# Nanobody substitutions against ribosomal silencing factor RsfS

The nanobody covered a surface of Geomicrobium RsfS made up of strand residues, a neighbouring loop and a helical stretch near the C-terminus. The structures and outcomes described here were all computed, and none was checked by experiment.

Target sequence: MNDQPLVKLAVQAADSKNAQNIKVLHMNGISVVADYFMITHGSSVKQVHAIASEVKEQAEKNGYETKRMEGYREGRWVLIDLGDVVAHVFHEDDRLYYNLEKLWGEADQIEVGRMLA

Starting nanobody: QVQLQESGGGLVQAGGSLRLSCAASGRTISDYFIGWFRQAPGKEREFVAAIIGNRDNTNYADSVKGRFTISRDNAKNTVYLQMNSLKPEDTAVYYCAASDYGFFPPAMDYWGQGTQVTVSS

Residues are numbered sequentially along each chain, without an antibody numbering scheme. At the start, the nanobody's CDR2 met target G29, I30 and L103, its CDR1 reached target F37 and W104, and its CDR3 lay across the strands. Each mutant was made from the current lead, the best design up to that point.

Mutant 1. The P106N variant, altered in CDR3, was predicted to bind about as strongly as the starting design, which remained the lead. The proline had only grazed target R68 and E70, and asparagine made no steady contact, so little seemed to be at stake.

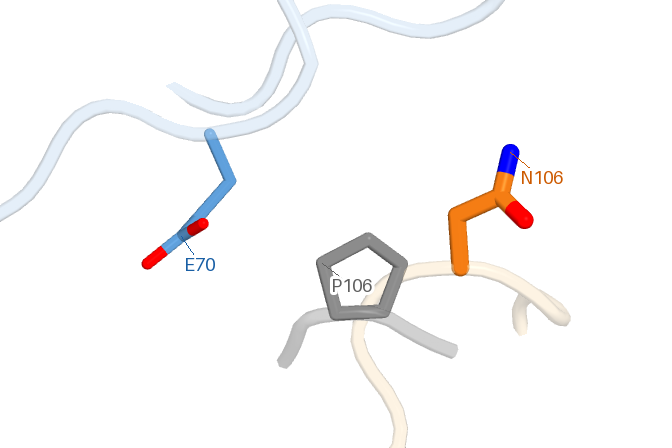
P106N near target E70, with the old side chain in gray, the new one in orange and target residues in blue. In every panel, a dashed line is a polar contact in that particular model; the text follows the consensus of the predictions, so the two can differ.

Mutant 2. Of the current lead and the CDR3 variant F104S, the better predicted binder was the variant, which became the lead. Phenylalanine had rested against target E70, W77 and L79, whereas serine touched W77 and hydrogen-bonded to it. The backbone of binder G102 also gained a hydrogen bond to target W104, suggesting that the smaller residue let the loop settle differently.

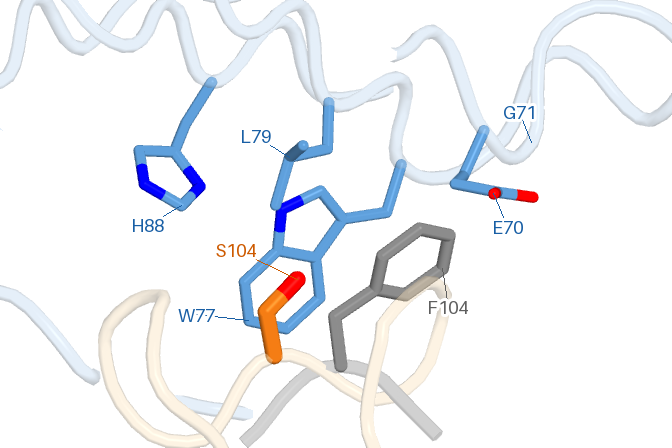
F104S with target E70, G71, W77, L79 and H88.

Mutant 3. In the model, F33Y in CDR1 sharply lowered affinity. Phenylalanine had packed against target I30 and W104, but tyrosine only brushed them, and binder I52 and N54 lost their hold on I30. The added hydroxyl probably fitted this greasy patch poorly.

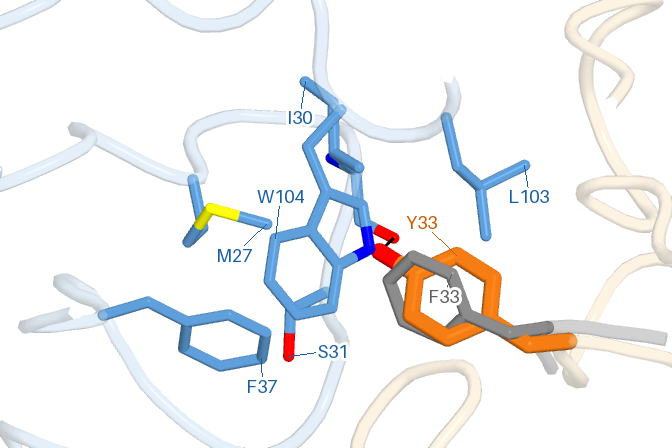
F33Y with target I30, F37, L103 and W104.

Mutant 4. The R55T variant, in CDR2, was expected to bind far less strongly. Arginine had hydrogen-bonded to the backbone of target G29, perhaps beyond threonine's reach. The mutant could not be placed reliably on the target, so that explanation remained tentative.

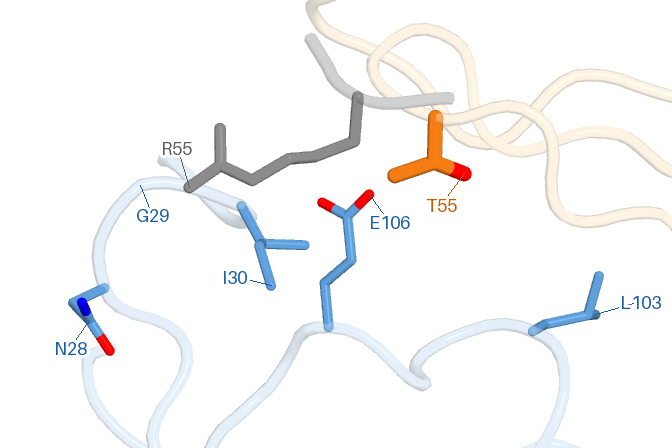
R55T with target N28, G29 and I30.

Mutant 5. Between P106I and the current lead, the prediction favored the lead. Proline now lay against target E70 and W77, and isoleucine kept only W77. Binder P105 lost W77 and the G102 hydrogen bond disappeared, as though the branched side chain had shifted the loop.

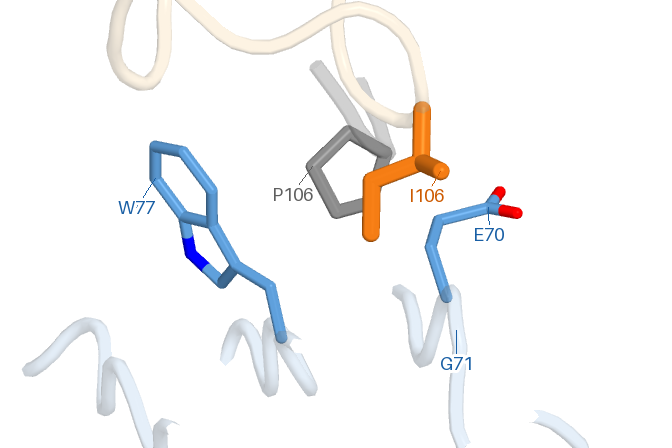
P106I with target E70, G71 and W77.

Mutant 6. Y101I, in CDR3, greatly reduced computed affinity. Tyrosine had spanned target V33, R68, L79, D81 and V86 and hydrogen-bonded to D81. Isoleucine kept much of the packing but lost V33 and that bond, which suggested that the ring's reach and its hydroxyl were useful.

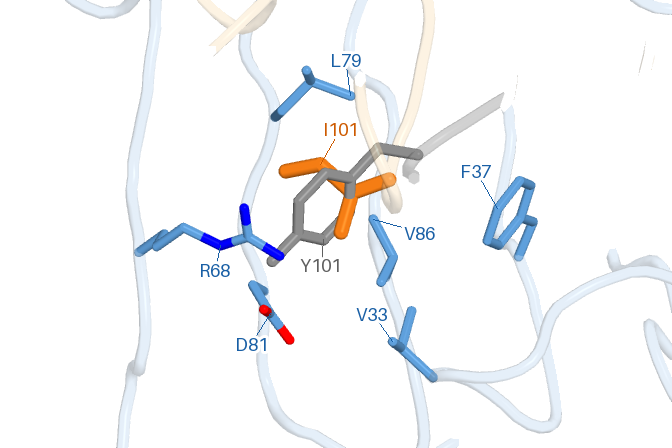
Y101I with target V33, R68, L79, D81 and V86.

Mutant 7. The CDR3 variant A107Q was modelled as binding less strongly. Alanine had hardly met the target, while glutamine lay against target W77 and L79 and hydrogen-bonded to H88. However, binder R55 and G102 lost hydrogen bonds and P105 lost W77, which may have outweighed the gains.

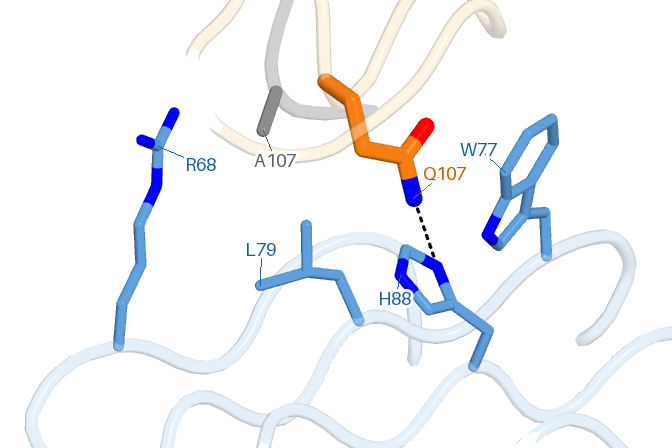
A107Q with target R68, W77, L79 and H88.

Mutant 8. Of the current lead and T58E, in CDR2, the lead was the better predicted binder. Both side chains only skimmed target L103, and no firm contact was lost, so the contacts did not explain the decline.

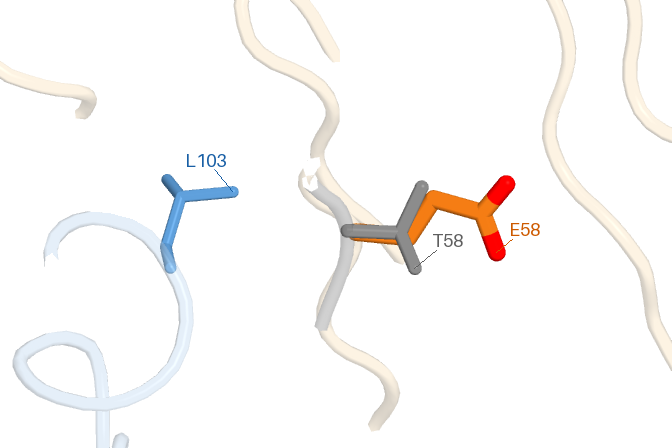
T58E beside target L103.

Mutant 9. According to the model, G102Y in CDR3 lowered affinity. Tyrosine reached target F37, W77, H88, L100, L103 and W104 and hydrogen-bonded to the L100 backbone. Yet glycine's backbone bond to W104 went, as did the bond from binder R55 to target G29. Filling this space probably displaced other parts of the binder.

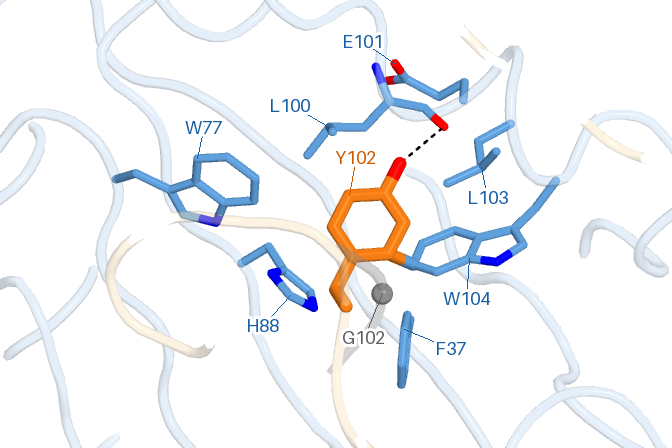
G102Y with target F37, W77, H88, L100, L103 and W104.

Mutant 10. The S104T variant was predicted to bind less strongly. Threonine touched target W77 and Y98 but lacked serine's hydrogen bond to W77, and the G102 bond vanished too. Like the original phenylalanine, it may have been too bulky for the arrangement serine allowed.

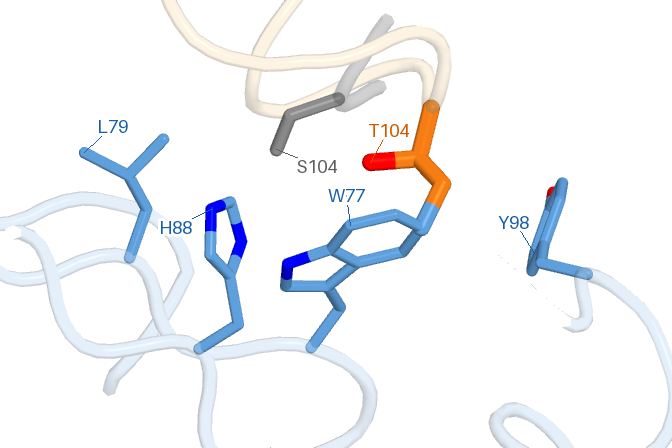
S104T with target W77, L79, H88 and Y98.

Mutant 11. Between D31K, in CDR1, and the current lead, the lead was by far the better modelled binder. Aspartate had leaned on target V32, which lysine scarcely reached, and binder F33, I52 and N54 all lost contact with target I30. With no salt bridge involved, a disturbed fit to the target loop seemed the likelier cause.

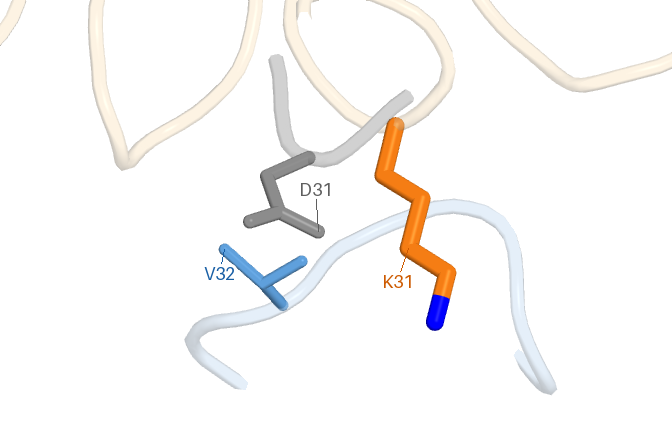
D31K beside target V32.

Mutant 12. P106Y lowered computed affinity. Tyrosine exchanged proline's contact with target E70 for G71 and E74 while keeping W77, and the G102 bond was lost. As with isoleucine, extra bulk appeared to unsettle the loop.

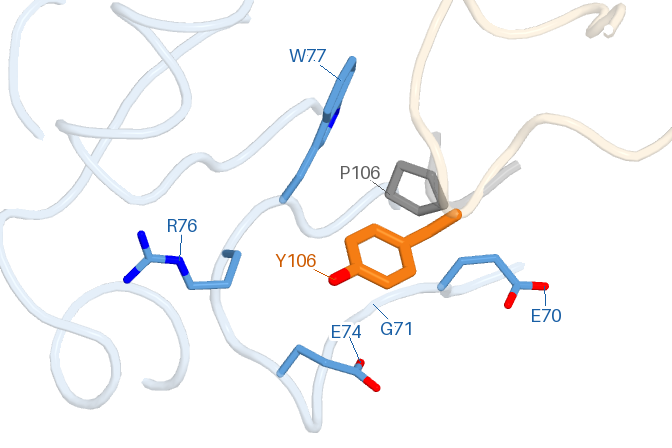
P106Y with target E70, G71, E74 and W77.

Mutant 13. The Y101N variant was expected to bind far less strongly. No reliable placement emerged, so its contacts could not be read. Asparagine was presumably too short and polar to replace a ring lying across target V33, L79 and V86.

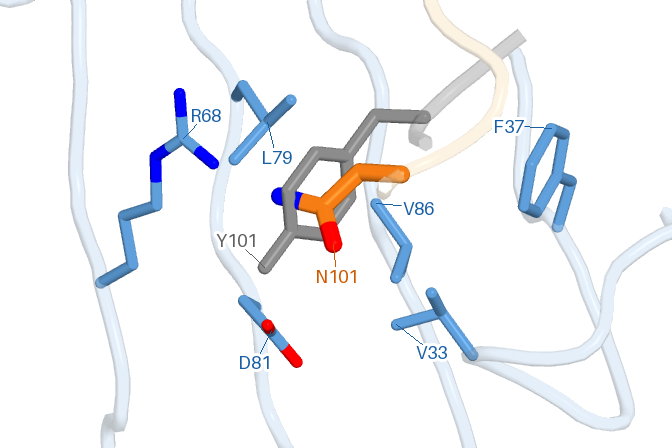
Y101N with target V33, L79, D81 and V86.

Mutant 14. Of the current lead and N59Y, at the edge of CDR2, the prediction preferred the lead. Asparagine had hydrogen-bonded to the backbone of target Y98 and N99. Tyrosine bonded to N99 and added packing there and on K102, but lost the Y98 bond, and binder F47 also left Y98. A compact polar residue apparently suited this backbone better.

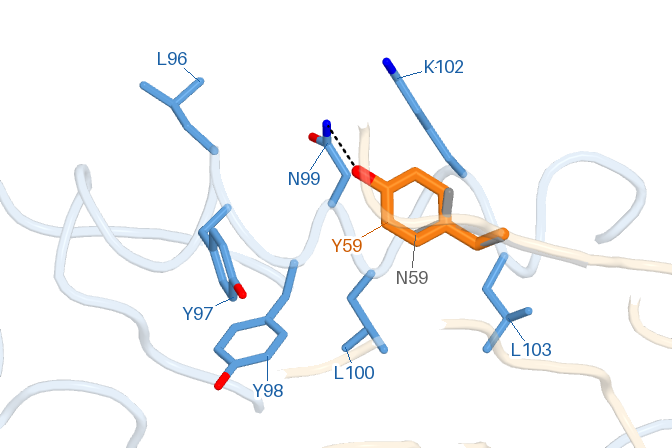
N59Y with target Y98, N99, K102 and L103.

Mutant 15. In the model, P106D cut affinity severely. Aspartate gave up proline's contacts with target E70 and W77 and sat close to target E74. Repulsion between like charges probably made this costlier than isoleucine or tyrosine.

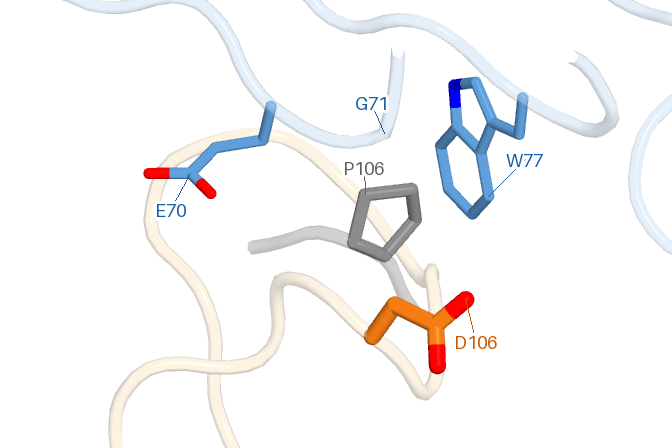
P106D with target E70, G71 and W77.

Mutant 16. The CDR3 variant F103Y was predicted to bind more strongly and became the lead. Phenylalanine had only brushed target W77, L100 and L103. Tyrosine settled against Y98, L100 and L103 and hydrogen-bonded to the backbone of Y98, N99 and L100, so its hydroxyl likely anchored a loose ring. Binder R55 meanwhile moved its backbone partner from target G29 to N28.

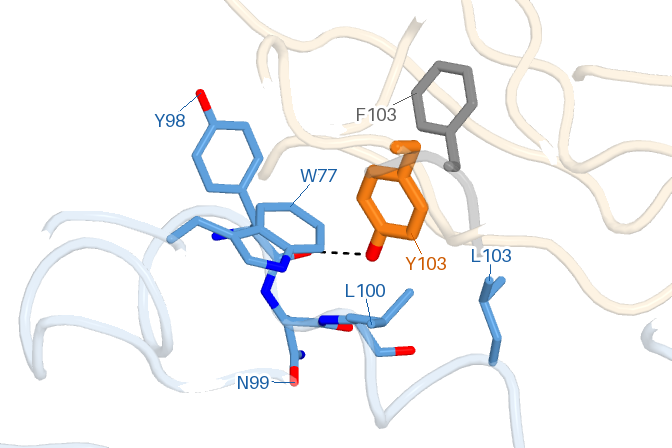
F103Y with target W77, Y98, N99, L100 and L103.

Mutant 17. Between Y101L and the current lead, the better computed binder was the lead. Leucine retained target R68, L79 and D81 but lost V33, V86 and the hydrogen bond to D81. Its smaller penalty than isoleucine's could have reflected either its shape or the changed lead.

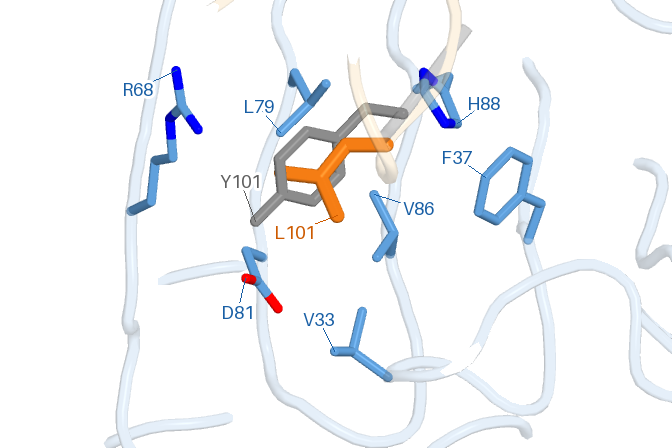
Y101L with target V33, R68, L79, D81 and V86.

Mutant 18. P106A raised modelled affinity and was carried forward. In this lead, proline only grazed target E70 and W77, and alanine stayed similarly peripheral, while binder Y101 lost its backbone bond to target H88. The contacts did not explain the gain, though removing proline's ring may have relaxed the loop.

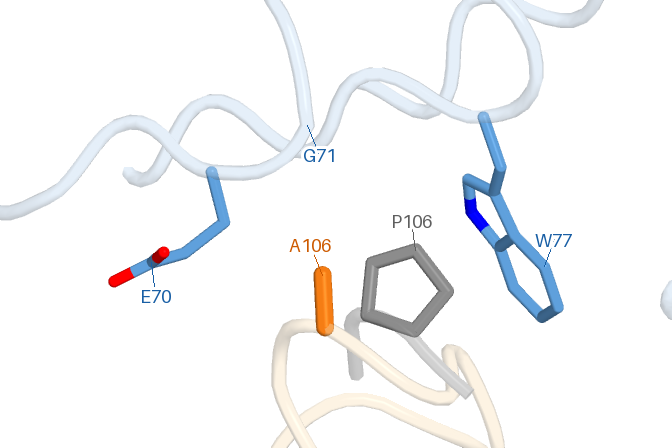
P106A with target E70, G71 and W77.

Mutant 19. The F33Y variant, now made from the updated lead, was predicted to bind far less strongly. Tyrosine hydrogen-bonded to target W104 but lost phenylalanine's contacts with I30 and F37, and binder I52 and N54 again let go of I30. Even with a partner, the hydroxyl seemed to disrupt the fit to the target loop.

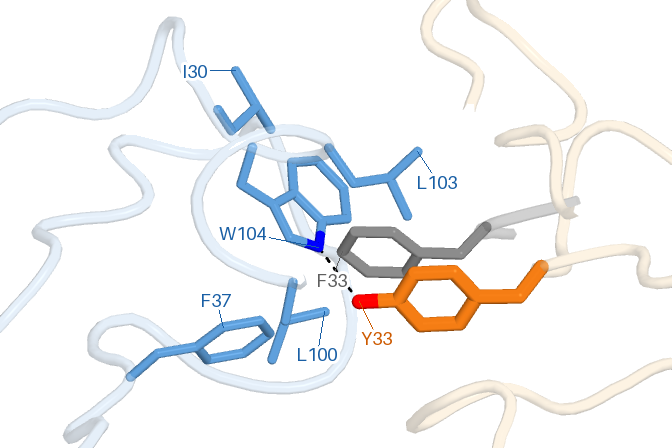
F33Y with target I30, F37, L100, L103 and W104.

The best design was mutant 18, carrying F103Y, F104S and P106A. It was predicted to bind far better than the start, with a confidently modelled interface.

Final nanobody: QVQLQESGGGLVQAGGSLRLSCAASGRTISDYFIGWFRQAPGKEREFVAAIIGNRDNTNYADSVKGRFTISRDNAKNTVYLQMNSLKPEDTAVYYCAASDYGYSPAAMDYWGQGTQVTVSS

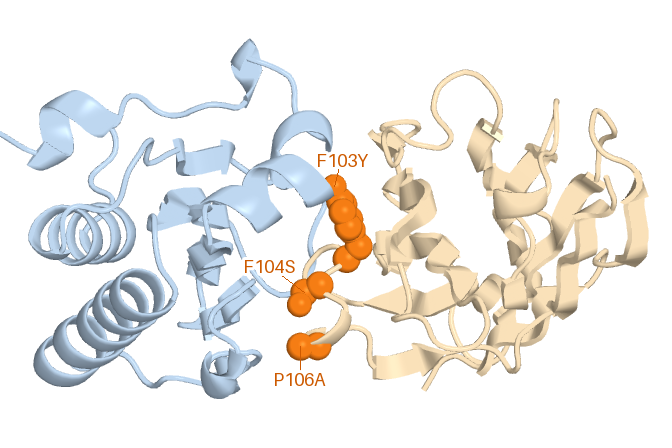
The final complex, with the target in pale blue, the binder in pale orange and the side chains that differ from the start as orange spheres.

The predictions favored aromatic residues matched to their surroundings. Binder position 101 did best with tyrosine, covering target V33, L79 and V86 and bonding to D81. Position 103 also preferred tyrosine, whose hydroxyl could meet the target backbone from Y98 to L100. Position 33, among target I30, F37, L103 and W104, preferred phenylalanine. Around these, the models favored keeping binder R55 and N59 for backbone hydrogen bonds, D31 beside the target loop, and T58. Binder I52, N54 and the salt bridge from D109 to target R68 also featured in the final interface but were never varied.

Elsewhere in CDR3, the predictions favored small residues: glycine at 102, serine at 104 beside target W77, and alanine at 106 and 107. They argued against bulk at those positions, negative charge near target E74, and substitutions that loosened the hold on target I30, even when the new side chain made contacts of its own.